User: A methionine sits in a loop near the tail of the target, a putative restriction endonuclease domain-containing protein from Nonomuraea. How does this three-helix minibinder meet it?

Target: MLTPPDCSRWGDELLSSGVIMAAEVVSPTSTLADRVTKPRLYALGRVPVYLLIDPIAEPPAVTVYSNIQDGKYCTTTSVALGKRIHLPSPIDFELDTSMIRV

Starting binder: NNIIVMNLLKFFQKISERLEEIYDEKLKKVKGNPEKRKELKKQELRILTNHRQIHLDAAKTEEEKKEIYKISKKRLKKIEKIYQ

Computed backbone of the complex, before any changes:
Amino acid sequence: MLTPPDCSRWGDELLSSGVIMAAEVVSPTSTLADRVTKPRLYALGRVPVYLLIDPIAEPPAVTVYSNIQDGKYCTTTSVALGKRIHLPSPIDFELDTSMIRV
Amino acid sequence: NNIIVMNLLKFFQKISERLEEIYDEKLKKVKGNPEKRKELKKQELRILTNHRQIHLDAAKTEEEKKEIYKISKKRLKKIEKIYQ
Repeated sequence: MLTPPDCSRWGDELLSSGVIMAAEVVSPTSTLADRVTKPRLYALGRVPVYLLIDPIAEPPAVTVYSNIQDGKYCTTTSVALGKRIHLPSPIDFELDTSMIRV
Repeated sequence: NNIIVMNLLKFFQKISERLEEIYDEKLKKVKGNPEKRKELKKQELRILTNHRQIHLDAAKTEEEKKEIYKISKKRLKKIEKIYQ
């Protein structure tokens, strides 16, 4: 049995040009870490955008954290999994989550 | 589970392509400016260190920690190549 890919593997590919965003996919064993602990630590680490794919939320959701002020993400945008969501500056990219099915 | 993993890999590949464009733009902007190039390198190294620590703090086993250090070392080598 293979463990699911973690953020660091995808972060290594996504962040080879410098840390612009982090991404996590929530699993039953990572809920507090991905939803609470990591957003706090990523904001303190000055990662401008944190993307959270939460297929086990009710309803399943995709959340973008941005706008760091005083070491905290001050903007949080959520859509239902399968909808489009905007990754803000510095990425400035429209993300289509419809290919992710639960 | 394999279908979900394959869809996630394709999904993150699209994001990675956008990030590569932004990275290339950032490097072009500092080409020929040694001071700004040094600052960008310092930012990348600081973020690498913070990212590593975030994952080390969440790790539960020595095997997980070994993998985190391995990934971090690969990223450090990439940074050094880019900024040499």

Model: The binder's first helix lies against that residue, Met99, and a hydrophobic stretch including target Ile20, Met21, Ile91, Leu95 and Ile100. All structures and effects here are computed, and none has been confirmed by experiment. Each design adds mutations to the parent, the best binder so far.

User: Binder Lys10 touches target Met99, and Leu19 meets target Leu14, Ile20, Met21 and Ile91. How do Lys10 to Met and Leu19 to Phe affect recognition?

Model: Predicted recognition suffers, and no reliable pose emerges. A ring may crowd the space leucine fills, though either mutation could be responsible.

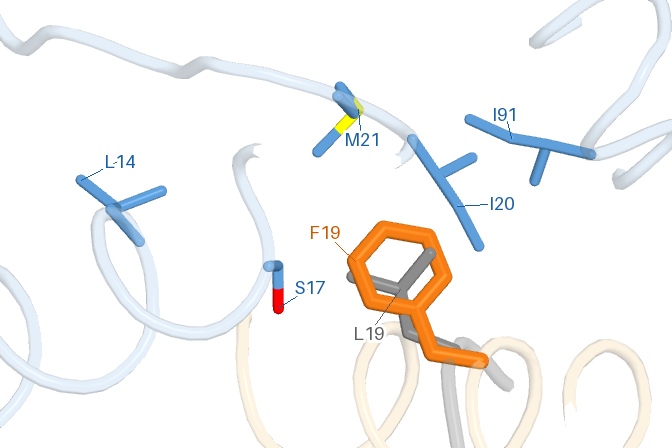
Leu19 to Phe near target Ile20, Met21 and Ile91, with the old side chain gray, the new orange and target residues blue. These views use one predicted model apiece and draw its polar contacts as dashes; the text follows the consensus of the predictions, so the two can differ.

User: Phe11 contacts target Leu51, Ile53, Leu95, Thr97, Met99 and Ile100, while Arg75 forms a salt bridge with target Asp12. Would Phe11 to Arg with Arg75 to Tyr be preferred?

Model: No, the parent is predicted to bind far better. The placement is uncertain, but burying a charge among hydrophobic residues while losing a salt bridge is probably costly.

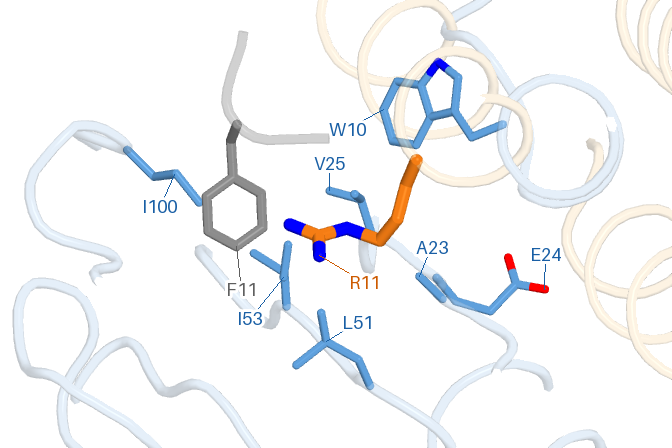
Phe11 to Arg, overlaid on the parent's pose, near target Leu51, Ile53 and Ile100.

User: Leu9 has no steady partner, and Lys78 grazes target Asp12, Glu13 and Ser16. Evaluate Leu9 to Ile with Lys78 to Tyr.

Model: Predicted affinity hardly changes. The binder shifts, Ile9 brushes target Arg9 and Trp10, and Tyr78 finds no lasting contact. Both positions seem peripheral.

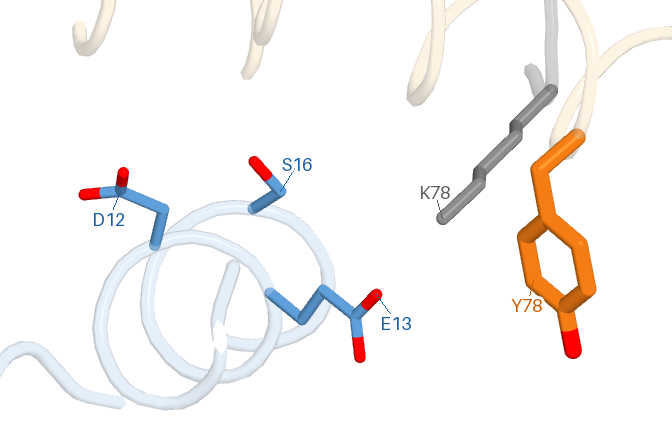
Lys78 to Tyr near target Asp12, Glu13 and Ser16.

User: Leu8 rests against target Val25 and Ile100. What happens to recognition with Leu8 to Arg and, in the hydrophobic patch, Phe11 to Gln?

Model: It falls sharply in the prediction, with no dependable pose. Two polar side chains probably make poor partners for this greasy surface.

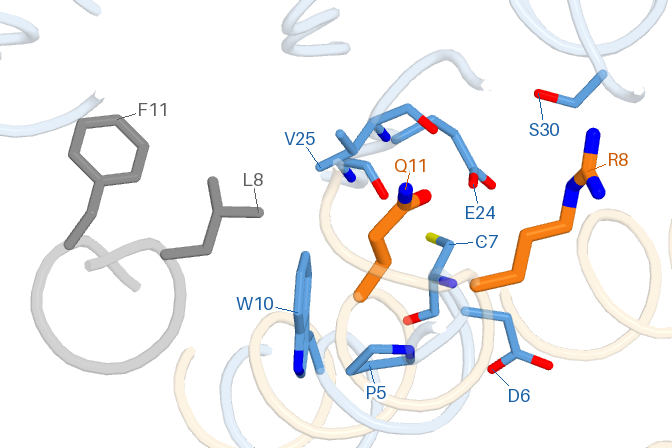
Phe11 to Gln and Leu8 to Arg, overlaid on the parent's pose, near target Trp10, Ala23 and Val25.

User: Would Leu8 to Gln, beside target Val25, be preferred when paired with Ile54 to Ser? Ile54 touches target Leu41 and Tyr42.

Model: No, the modelling favors the parent and cannot place this design securely. Both mutations remove hydrophobic surface, which may explain the loss.

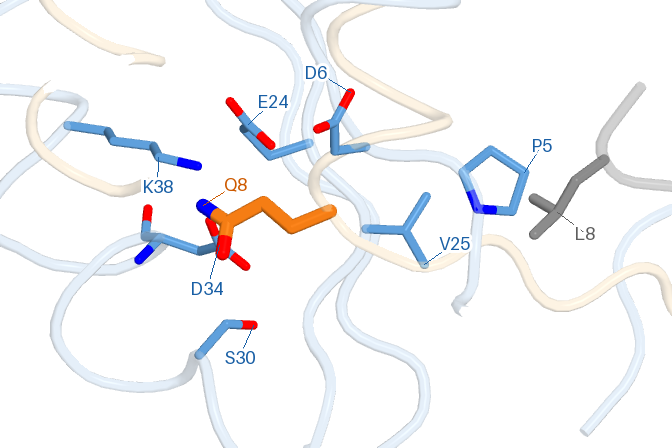
Leu8 to Gln, overlaid on the parent's pose, near target Glu24 and Val25.

User: Asn50 only skims target Gly45. Evaluate Asn50 to Phe with Phe11 to Arg in the patch around target Leu95.

Model: Predicted affinity drops steeply, and the pose is unresolved. Arg11 is common to two large losses, making it the likelier cause.

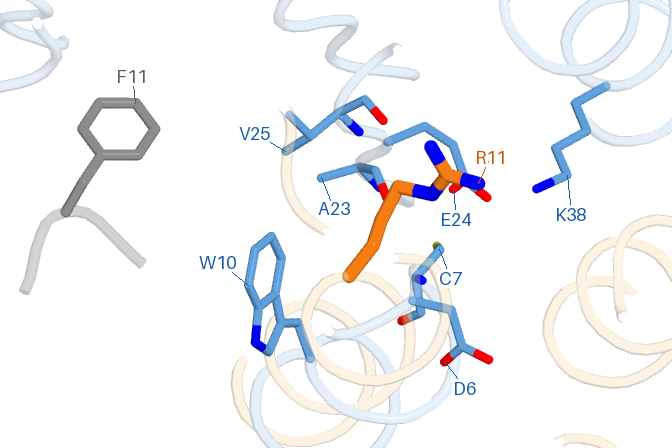
Phe11 to Arg, overlaid on the parent's pose, near target Trp10, Ala23 and Val25.

User: Ile71 touches target Arg9 and Asp12, and Arg75 meets target Asp12 and Leu15. How does recognition respond to Ile71 to Leu and Arg75 to His?

Model: It looks essentially the same in the model. Leu71 loses contact, and His75 hydrogen bonds to the backbone of target Ser16. The salt bridge appears replaceable.

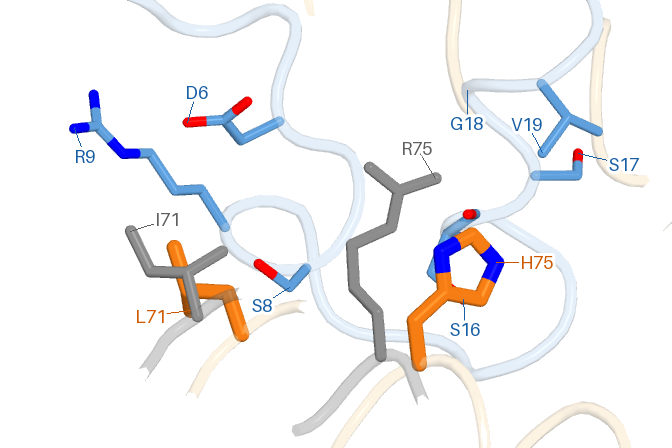
Arg75 to His and Ile71 to Leu near target Arg9, Ser16 and Ser17.

User: Phe12 contacts target Trp10, Leu14, Ala23, Val25 and Ile53. Arg18 lies along target Ile91 and Phe93, hydrogen bonding to the Ile91 backbone. Would Phe12 to Trp with Arg18 to Leu be preferred?

Model: No, the parent is predicted to bind better, and this pose is doubtful. Leucine cannot make that hydrogen bond, and tryptophan may be too bulky.

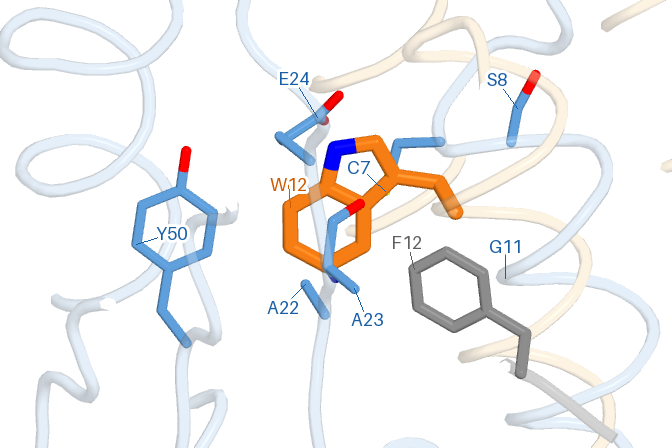
Phe12 to Trp, overlaid on the parent's pose, near target Ala22, Ala23 and Glu24.

User: Neither Ile4 nor Arg46 has a steady target contact. Evaluate Ile4 to Asp with Arg46 to Lys.

Model: Predicted affinity increases, so this becomes the parent. Asp4 grazes target Arg101, while Lys46 stays free. The binder shifts, bringing Ile3 onto target Pro55 and Leu9 onto target Trp10. Charge attraction may help, but such light contact explains little.

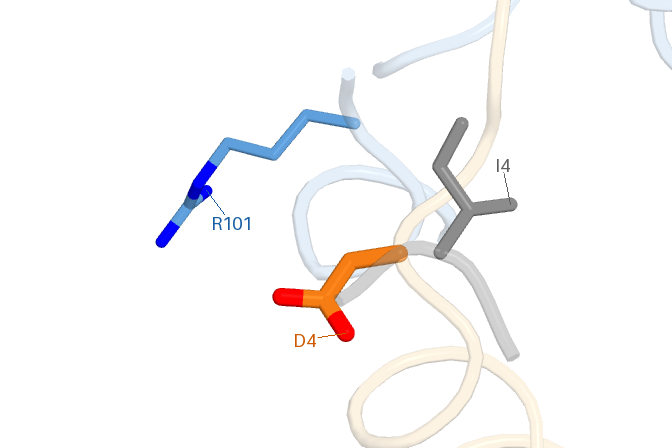
Ile4 to Asp near target Arg101.

User: Ile3 now touches target Pro55 and Ile100, and Arg18 still holds the target Ile91 backbone. What do Ile3 to Glu and Arg18 to Met do to recognition?

Model: Predicted recognition suffers badly, leaving no trustworthy pose. Methionine lacks arginine's hydrogen-bond donors, and glutamate probably suits the nonpolar contact poorly.

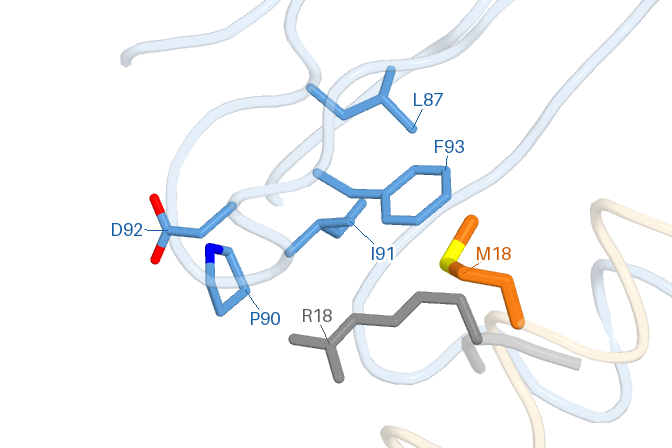
Arg18 to Met near target Pro90, Ile91 and Phe93.

User: Phe11 still reaches target Leu51 and Ile53, and Ile71 meets target Arg9 and Asp12. Would Phe11 to Leu with Ile71 to Glu be preferred?

Model: No, neither design is predicted to bind better. In a shifted pose, Leu11 gives up those two contacts but keeps target Leu95, Thr97, Met99 and Ile100. Glu71 sits near the like charge of target Glu13. The ring seems dispensable, though opposing effects could cancel.

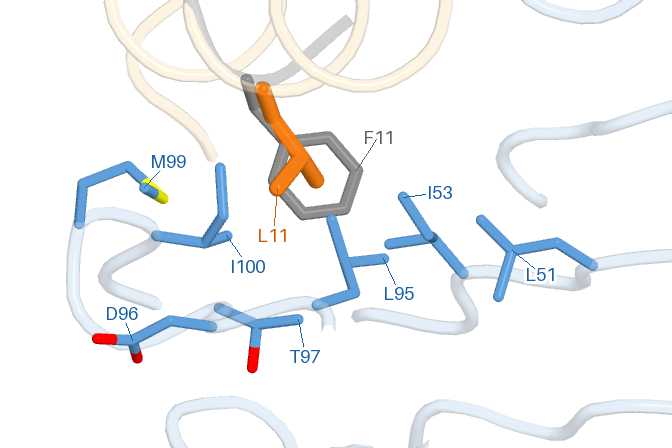
Phe11 to Leu near target Ile53, Leu95 and Ile100.

User: Evaluate Arg18 to Glu, at the target Ile91 contact, with Glu44 to Ala. Glu44 just brushes target Gly18.

Model: Computed affinity decreases greatly, with no settled pose. Glutamate cannot donate a hydrogen bond to a backbone carbonyl. All three Arg18 replacements so far accompany losses, suggesting that bond matters.

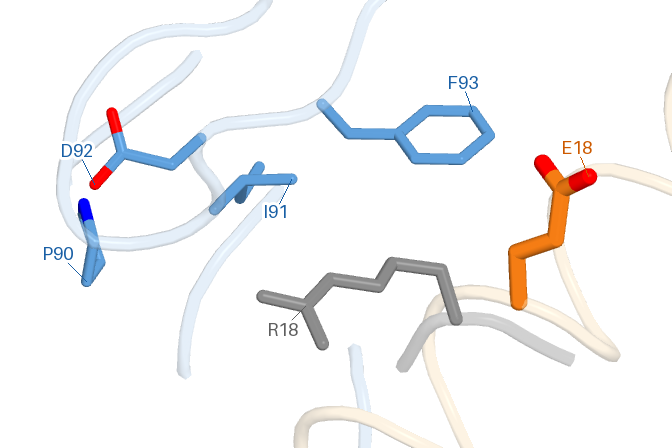
Arg18 to Glu near target Ile91, Asp92 and Phe93.

User: Lys65 has no steady partner, while Phe11 spans the patch from target Leu51 to Ile100. How do Phe11 to Val and Lys65 to Ile affect recognition?

Model: Predicted recognition improves greatly, making this the parent. Val11 touches only target Leu95 and Ile100, and Ile65 stays off the interface. The binder resettles: Lys14 gains target Phe93, Tyr23 gains target Ile20 and Gln43 gains target Gly18, while Phe12 leaves target Trp10 and Val25. A smaller side chain may let the helix seat better, though Ile65 could contribute indirectly.

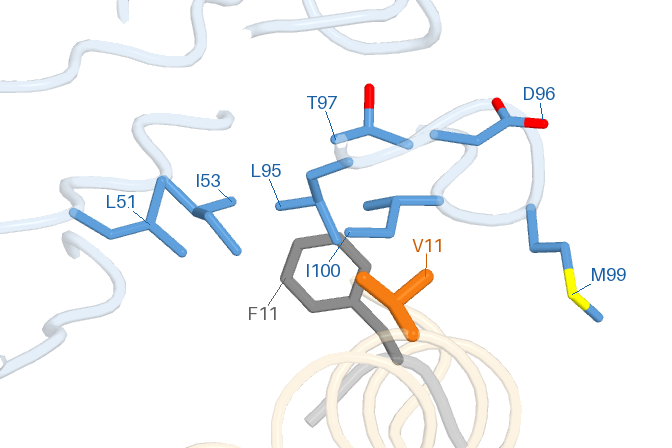
Phe11 to Val near target Leu95 and Ile100.

User: Asn7 touches target Met99 and hydrogen bonds to its backbone, while Ser72 has no steady contact. Would Asn7 to Asp with Ser72 to Ile be preferred?

Model: No, they are predicted to bind about equally. Asp7 touches target Met99 and Ile100, and forms a salt bridge and backbone hydrogen bond with target Arg101. Ile72 stays free. One polar anchor apparently replaces another.

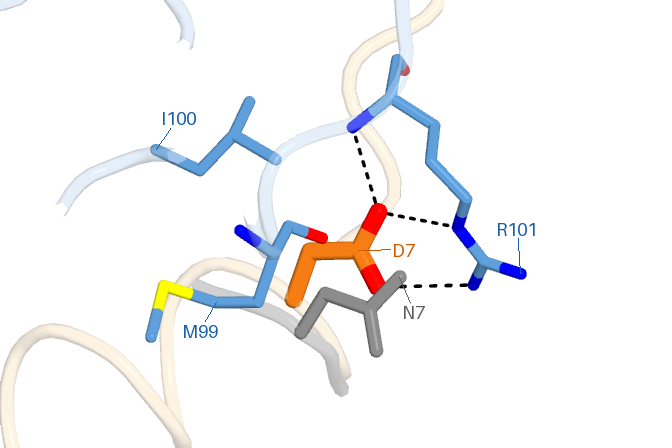
Asn7 to Asp near target Met99, Ile100 and Arg101.

User: Evaluate Asn7 to Asp, again at target Met99, with Glu20 to Asp, which replaces a residue with no steady partner.

Model: There is no discernible effect on predicted affinity. Asp7 makes the same contacts, Asp4 also pairs with target Arg101, and Asp20 stays free. Exposed salt bridges may gain little over contact with water.

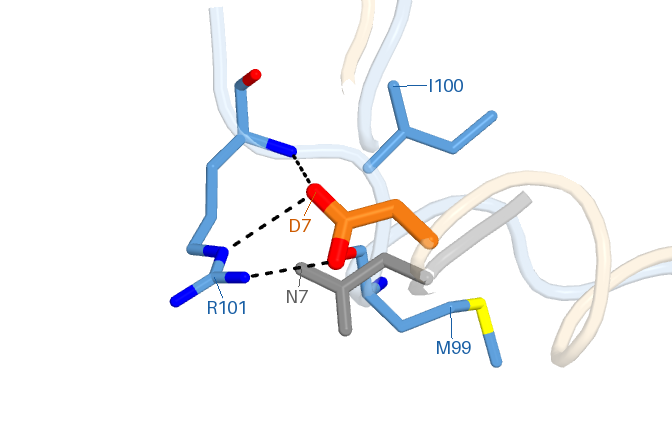
Asn7 to Asp beside target Met99, Ile100 and Arg101.

User: Lys14 lies on target Phe93, and Ile22 on target Ile20 and Ile91. How does recognition fare with Lys14 to Met and Ile22 to Tyr?

Model: Modelled recognition is about the same. Met14 keeps target Phe93. Tyr22 meets target Ile20 and Pro90, while binder Tyr23 loses target Ile20. These look like even trades.

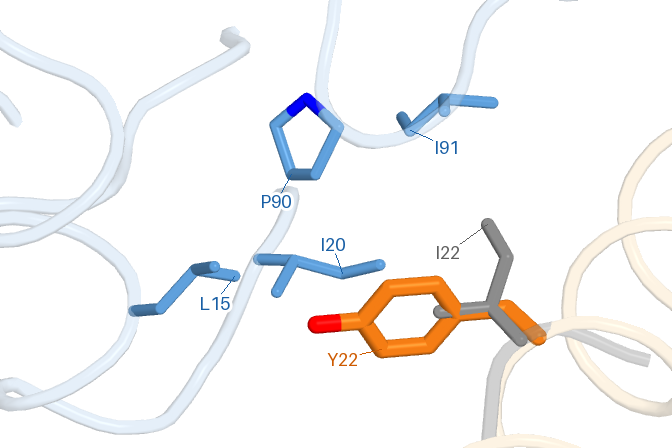
Ile22 to Tyr near target Ile20, Pro90 and Ile91.

User: Asp4 grazes target Arg101, and Val11 touches target Leu95 and Ile100. Would Asp4 to Gly with Val11 to Ile be preferred?

Model: No, the parent is predicted to bind far better. Gly4 has no steady contact. Ile11 adds target Ile53, Thr97 and Met99, but the pose shifts, pulling Lys10 off target Met99 and Lys14 off target Phe93. Extra bulk may undo the seating valine allows, or losing Asp4 may be the cost.

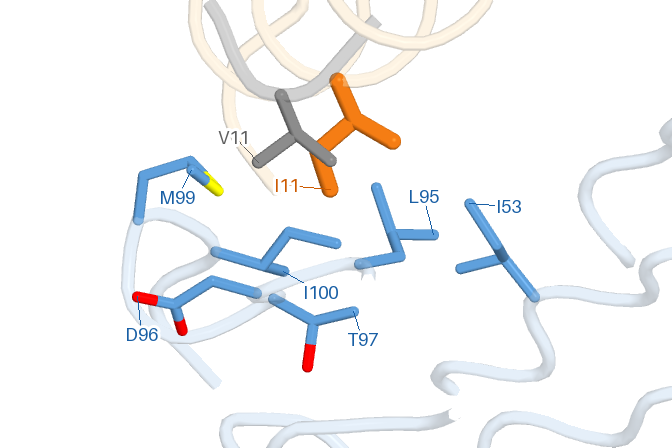
Val11 to Ile near target Ile53, Leu95 and Ile100.

User: Ile3 contacts target Pro55 and Ile100, and Leu19 contacts target Ile20 and Met21. Evaluate Ile3 to Thr with Leu19 to Tyr.

Model: Predicted affinity decreases sharply, and the placement is unreliable. A ring at position 19 again accompanies a loss, suggesting limited room, though threonine also weakens a hydrophobic contact.

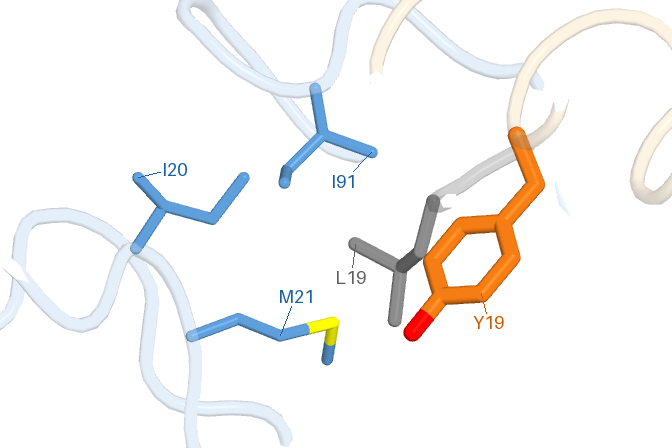
Leu19 to Tyr, overlaid on the parent's pose, near target Ile20, Met21 and Ile91.

User: Which design comes out best, and what does this target want?

Model: The best carries Ile4 to Asp, Phe11 to Val, Arg46 to Lys and Lys65 to Ile. It has a confidently modelled interface and is predicted to bind far better than the start.

Final binder: NNIDVMNLLKVFQKISERLEEIYDEKLKKVKGNPEKRKELKKQELKILTNHRQIHLDAAKTEEEIKEIYKISKKRLKKIEKIYQ

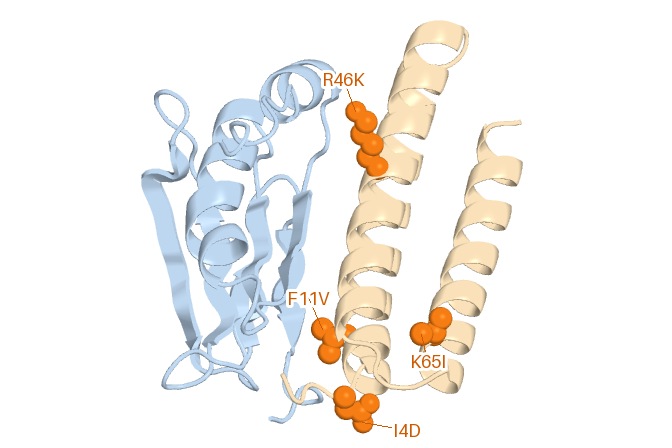
The final complex, with the target pale blue, the binder pale orange and the changed side chains as orange spheres.

The predictions favor a first helix with closely fitted hydrophobic side chains: Leu8 on target Val25, a small Val11 against target Leu95 and Ile100, Phe12 on target Ala23 and Ile53, and Leu19 on target Ile20 and Met21. Ile3 adds a nonpolar contact with target Pro55. They also favor Arg18 bonding to the target Ile91 backbone and Asp4 near target Arg101, while position 7 accepts Asn or Asp.

Because mutations come in pairs, individual contributions remain inferences. The predictions argue against polar residues at binder positions 3, 8 and 11, larger rings at 12 and 19, and replacing Arg18. They favor how the whole helix sits over extra contacts from any one side chain.